# Reading a Nanobody Interface with a Histidine Kinase

The target is a histidine kinase from Adonisia turfae, possibly a single domain of it.

Target sequence: MLQDGRNIPKARRGVQSSPQGRFLSVNPALAKFYGYDSPQEMIEQITNIGKQLYVDLERRAEFRELLDQQGFVKDFEYRCYRKDGDIIWAQIDARSVKDNNGNVLYYEGIVQDITERKRREDELKRQLEELQIEIDHKKREEEVKSLTSSTYFQEAQEEISDVNLDEFWS

Starting nanobody, numbered sequentially: QVQLQESGGGLVQPGGSLRLSCAASGSVSGINKEGWYRQPPGKQREWVATIIWNGIINYADSVKGRFAISRDNAKNTVYLQMNDLKPEDTAVYYCNAIKGTRDSWGQGTQVTVSS

A model of the two together, with the target as the first chain:
């Protein structure tokens, strides 16, 4: 039952920013997410969102291009720096707000913290890689053992005494 | 893998200065962030200062105006110039680097501010 979630909705991290790459309005939840004590501190200290916040400048350029081309971005993921330099992952839904002439007045969006999801995904990928390495190792062991056994049962096996075991795994 | 080694700690009187160094070695290309943290006696480790790969610098409020972080890319070394030292600055100072998803930490250097 989700009734209690309606009374205490998940903290939304709201943002408005200018086309020049400055924050115009942020709420306390977003300021806390980036490690600032208040929205005012965040707005004052971050004078260039791309240079100061984005880990990947190419990703910032892609975000701006999408907003310019289609007027909105959905489920856009990016890495960003907290005030102390720690790296966190964010997901933003954003749109352009334009005047009657089509000029962008500001961008607005909602930011989600996806850091724990990304860390979990990386850990699972590492675990799958380790399992694949162990599987490959066992396959090489079984193939060496099978080749050795076949060699012992067959007299005409002089040509296989220096077989490169890595070729059998390929 | 990045390896970090701090140096420059010591005993100093209140109002004095020290400069800490953090030499990085190993796979140092592509470091995103380098920083200093400290652990005062009996307290949790706390952030002091950070420099990002593009030169952006941030300080904890407690050291702003007294400490200065800088980087010498030719030597792969980050410095922390500590001026106007106070007894509450007494701590083990740790150098930190982030490369990709990995944190690296030095062994720490002791700074003691005492009359």

All structures and binding effects described here are computed predictions, not laboratory measurements.

## The CDR2 loop and its neighbors

The W53R/N54Q/R102Y mutant looks like a large improvement in predicted binding over the starting nanobody. In CDR2, W53 lies against target L57 and hydrogen-bonds to target Y81, whereas R53 only grazes Y81. Binder N54 hydrogen-bonds to the backbone of target K51; the longer Q54 bonds instead to target Y81 and the Y54 backbone. In CDR3, Y102 brushes target R126, where R102 has no lasting contact.

Binder N32 also gains a backbone hydrogen bond to target Y81, and binder T101 a hydrogen bond to target R126. This richer polar network may explain the gain, though no single substitution can take the credit. The mutant becomes the working design, the reference for the next comparison.

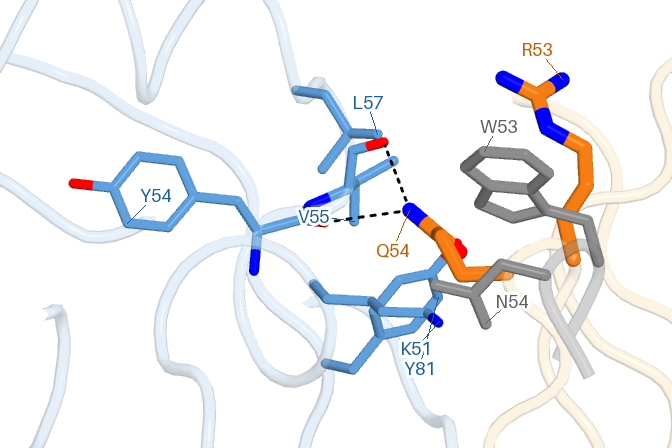
W53R and N54Q near target K51, Y54, V55, L57 and Y81, with old side chains gray, new ones orange and target residues blue. Each close-up shows one of several predicted models, with close polar atoms joined by dashes; a bond that most other predictions lack is treated as absent in the text.

In this binder, T50D/I52A/Y102H sharply reduces predicted binding. In the working design, T50 rests on target D84 and hydrogen-bonds to its backbone, I52 lies against target Y81, and Y102 skims target R126. The mutant cannot be placed reliably, so its contacts are unknown. Plausibly, aspartate repels target D84 while alanine leaves a gap beside the Y81 ring. The working design stays.

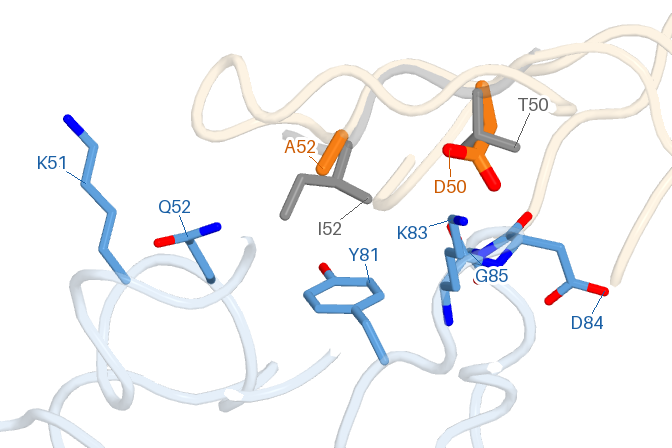
T50D and I52A laid onto the earlier pose, near target Q52, Y81, K83 and D84.

I56S is predicted to make the nanobody bind better. In CDR2, I56 touches target K51 and Q52, and the smaller serine keeps only Q52. Meanwhile, binder I52 reaches target Q52, binder Q54 settles against target L57, and framework K64 no longer sits near the like charge of target K83. A small polar residue may suit this polar edge and let the loop seat more comfortably. I56S is carried forward.

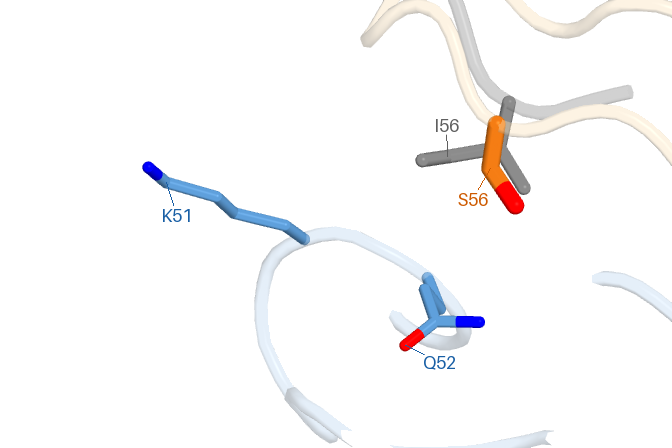
I56S beside target K51 and Q52.

Following I52N, the modelled complex is much less stable. Binder I52 fits against target Q52 and Y81, while the asparagine mutant has no trustworthy placement. The side chains are similar in size, so this lone substitution suggests that the site depends on isoleucine's nonpolar surface or branched shape. I52 stays.

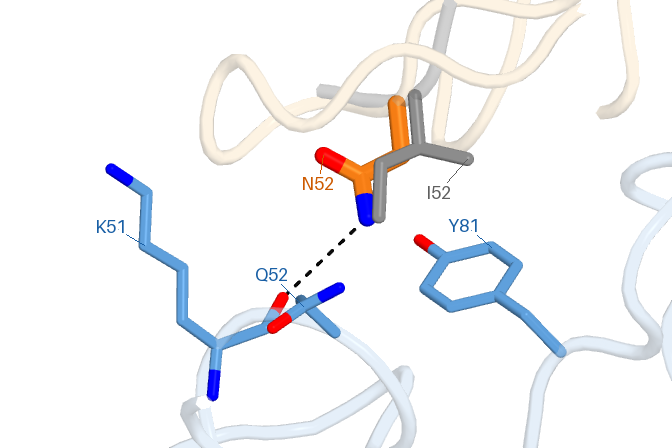
I52N beside target K51, Q52 and Y81.

## The loops around target R79, Y81 and I87

Predicted affinity after N32E is improved. In CDR1, N32 touches target Y81 and I87 and makes a backbone hydrogen bond to Y81. Glutamate keeps that bond and the I87 contact, reaches target V55, and forms a salt bridge with target R79. Binder R53 also gains a hydrogen bond to the target V55 backbone. These additions apparently outweigh the cost of bringing a negative charge near target D56. N32E joins the working design.

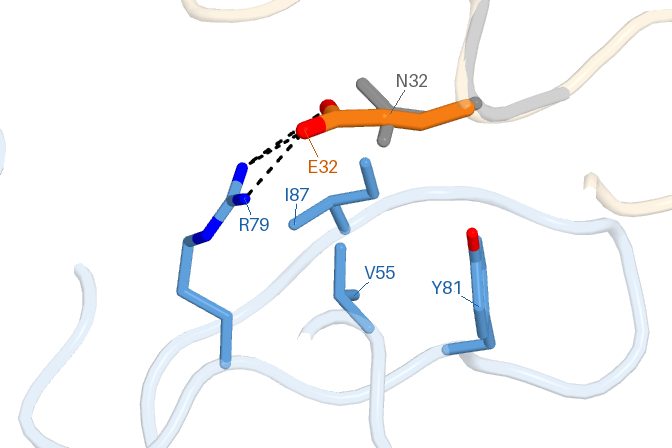
N32E among target V55, R79, Y81 and I87.

As for I52V/N58S/I98L, this mutant is expected to bind far more loosely. In the working design, I52 meets target Q52 and Y81, N58 in CDR2 lies along target K83 and hydrogen-bonds to its backbone, and I98 in CDR3 touches target I87. No dependable arrangement emerges for the mutant. Valine and serine may be too short to reach their partners, but their effects cannot be separated from that of leucine. None is kept.

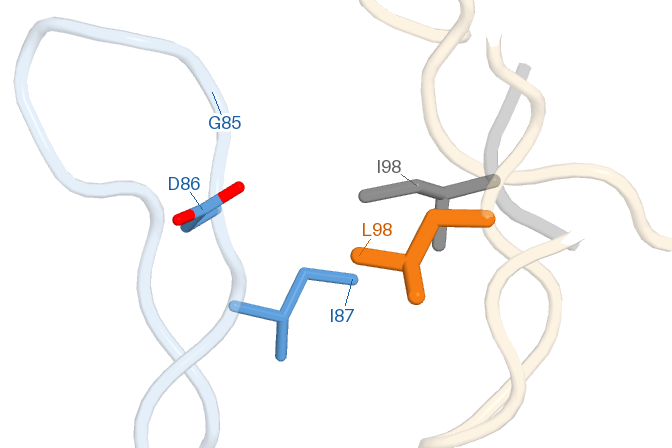
I98L beside target G85, D86 and I87.

The E32D/Q54T/G100D mutant looks like a wash in the predictions. Binder D32 preserves glutamate's salt bridge to target R79 and its contacts with V55, Y81 and I87, without the close approach to D56. Binder Q54, which by now bonds to the backbone of target Y54 and V55 and touches L57, gives way to a threonine that touches target K51 and bonds to its backbone. In CDR3, D100 grazes target R79, where glycine makes no steady contact.

Elsewhere, binder Y102 settles onto target R126, and binder K64 again nears target K83. Gains and losses may cancel, and the working design is unchanged.

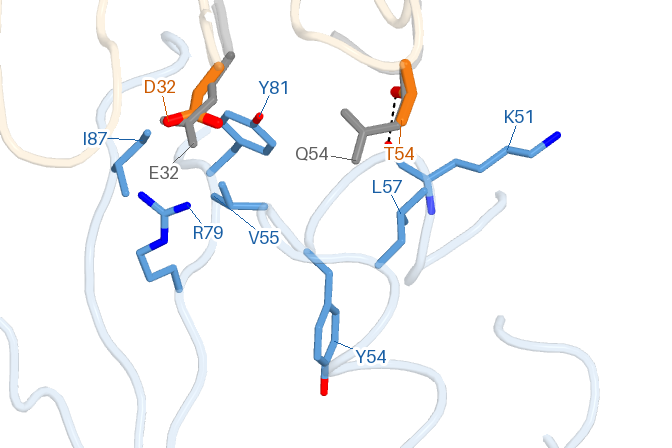
E32D and Q54T among target K51, Y54, V55, L57, R79, Y81 and I87.

## CDR2 and the target loop at K83 and D84

In this binder, T50E/I52V/I98L greatly weakens computed binding. The substitutions replace binder T50 at target D84, I52 at target Q52 and Y81, and I98 at target I87, and the mutant finds no convincing position. Glutamate beside target D84 could be repelled. However, I52V/I98L also appears in an earlier large loss, so charge need not be the cause. The mutant is set aside.

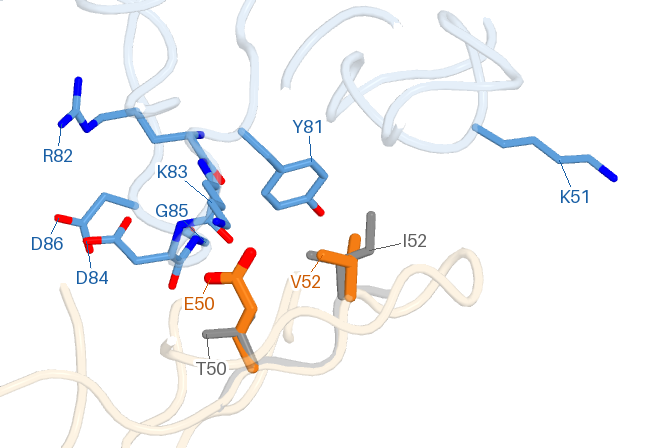
T50E and I52V laid onto the earlier pose, near target Y81, K83, D84 and G85.

E32N/R53S/N58R makes the nanobody a much poorer binder in the model. Returning to N32 gives up the salt bridge with target R79 and the contact with V55. Binder S53 loses arginine's hydrogen bond to the target V55 backbone and only skims Y81. Binder R58 keeps asparagine's contacts with target K83 and adds bonds to the backbone of target Q52 and R82. Those bonds apparently cannot repay the losses, or arginine brings a cost of its own. The working design stands.

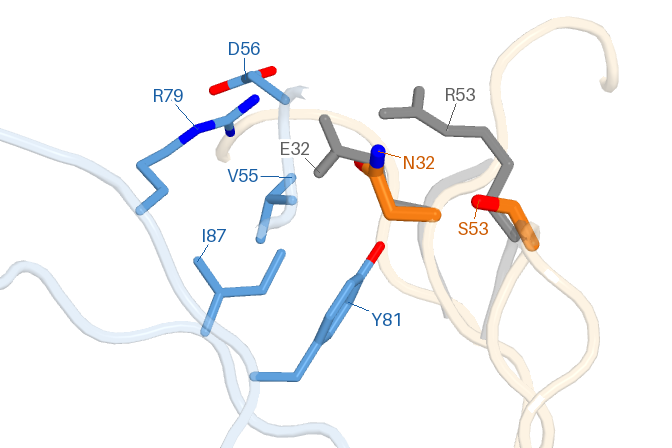
E32N and R53S near target V55, D56, R79, Y81 and I87.

Following N58L, the complex is predicted to be far less stable. The amide of binder N58 can hydrogen-bond to the target K83 backbone while lying against that residue. Leucine has similar bulk but no polar group to make such a bond. Its loss is a reasonable explanation, although the mutant's placement is too uncertain to show what happens instead. N58 is retained.

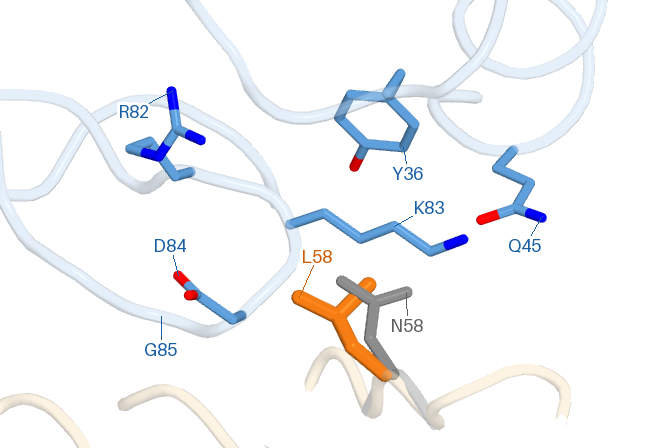
N58L laid onto the earlier pose, near target Y36, Q45, R82, K83 and D84.

## Across the site, from target V55 to I87

Computed affinity after R53G is greatly reduced. Binder R53 hydrogen-bonds to the target V55 backbone, whereas glycine merely brushes target Y81. Neighboring binder Q54 also loses its bond to the target Y54 backbone. Arginine may therefore both make its own contact and help position the CDR2 tip, which flexible glycine would do poorly. R53 stays.

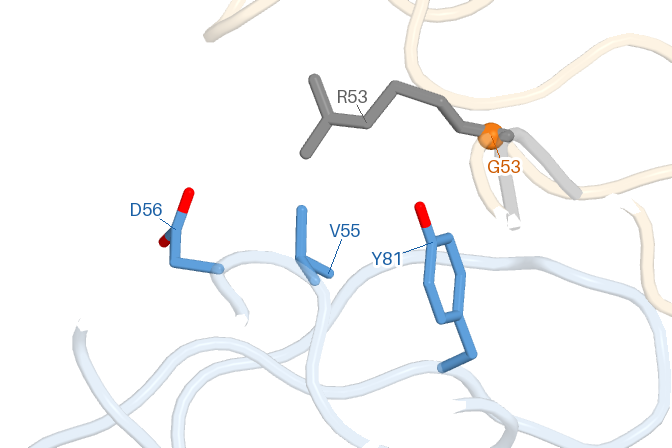
R53G beside target V55, D56 and Y81.

With T50P/R53Y/I98V, the nanobody is expected to hold the target much more loosely. Binder P50 touches target D84 and G85 but lacks threonine's hydrogen bond to the D84 backbone. Binder Y53 trades arginine's bond to target V55 for packing and a backbone hydrogen bond with target Y81. Binder V98 still meets target I87.

Framework Y37 gains a bond to the target D84 backbone, but binder E32 loses contact with target I87, and binder Q54 its bond to target Y54. Disrupted CDR2 hydrogen bonding is a plausible cause. The mutant is not kept.

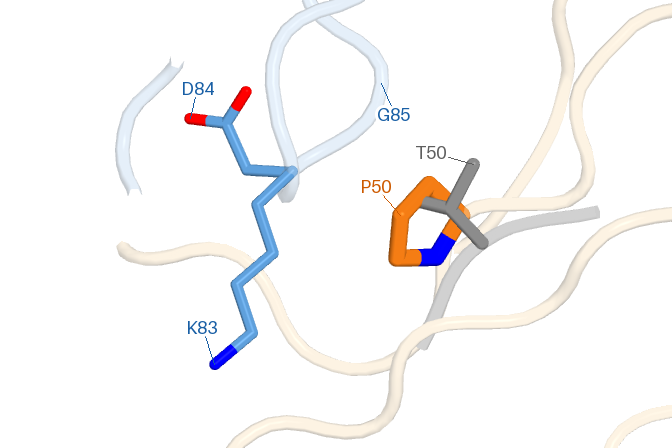
T50P beside target K83, D84 and G85.

The E32I/T50I/S56L mutant looks like a large step backward in predicted binding. Binder I32 keeps contact with target V55, Y81 and I87 but cannot form the R79 salt bridge. Binder I50 lies against target D84 and G85 without threonine's hydrogen bond. Binder L56 covers target K51 and Q52, where serine now only grazes Q52. Although binder R53 gains a salt bridge with target D56, nonpolar bulk seems a poor replacement for the lost polar contacts. The working design remains.

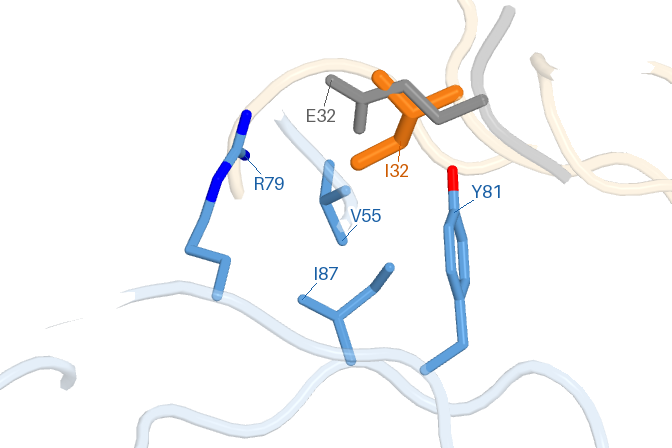
E32I among target V55, R79, Y81 and I87.

In this binder, I98V leaves predicted binding about the same. Binder I98 rests against target I87, which the shorter valine only just reaches. Close packing here seems dispensable, suggesting that the T50P/R53Y/I98V loss arises mainly in CDR2. The working design keeps I98.

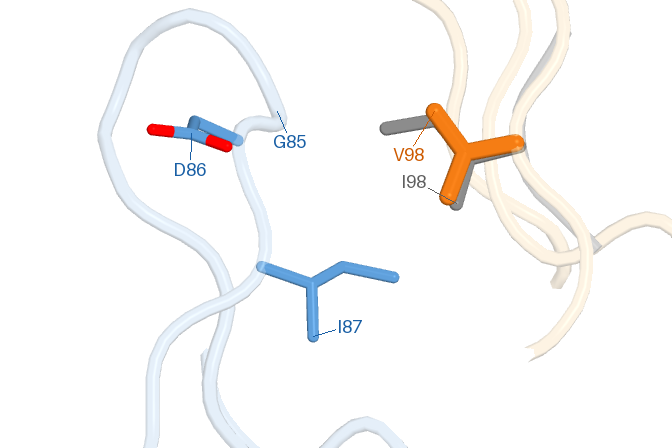
I98V beside target G85, D86 and I87.

Following K33G/I52L/Q54N, the computed complex is much less stable. In the working design, K33 in CDR1 lies on target G85, I52 meets target Q52 and Y81, and Q54 touches target L57 and bonds to the Y54 and V55 backbone. The mutant has no reliable placement, so its contacts cannot explain the result. A looser CDR1, different branching and a shorter amide could each contribute. None is adopted.

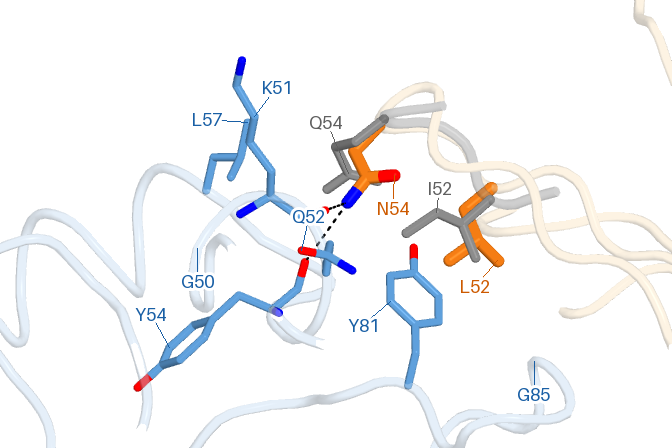
I52L and Q54N near target K51, Q52, Y54, L57 and Y81.

## The whole interface

The best design overall carries N32E/W53R/N54Q/I56S/R102Y. It is predicted to bind far better than the starting nanobody, and its interface is modelled with confidence.

Final sequence: QVQLQESGGGLVQPGGSLRLSCAASGSVSGIEKEGWYRQPPGKQREWVATIIRQGSINYADSVKGRFAISRDNAKNTVYLQMNDLKPEDTAVYYCNAIKGTYDSWGQGTQVTVSS

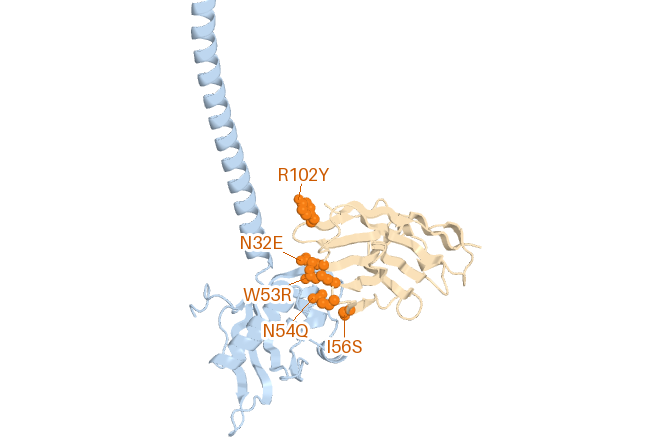
The final complex, with the target pale blue, the binder pale orange and side chains that differ from the start as orange spheres.

The predictions favor an acidic residue at binder position 32, facing target R79. Glutamate helps on its own, and aspartate keeps the salt bridge in a combined mutant. In CDR2, they favor isoleucine at 52 against target Y81, surrounded by polar residues that bond to the target's backbone: T50 to target D84, R53 to target V55, Q54 to target Y54 and V55, and N58 to target K83. Single substitutions support I52, R53 and N58, while the evidence for T50 and Q54 comes only from combinations.

At binder position 56, small polar serine is preferred to isoleucine. Position 98 tolerates valine, and position 54 may accept threonine. The predictions argue against asparagine at 52, glycine at 53 and leucine at 58. Less directly, they disfavor acidic residues at 50, other aliphatic shapes at 52, and trading well-placed polar contacts for hydrophobic bulk.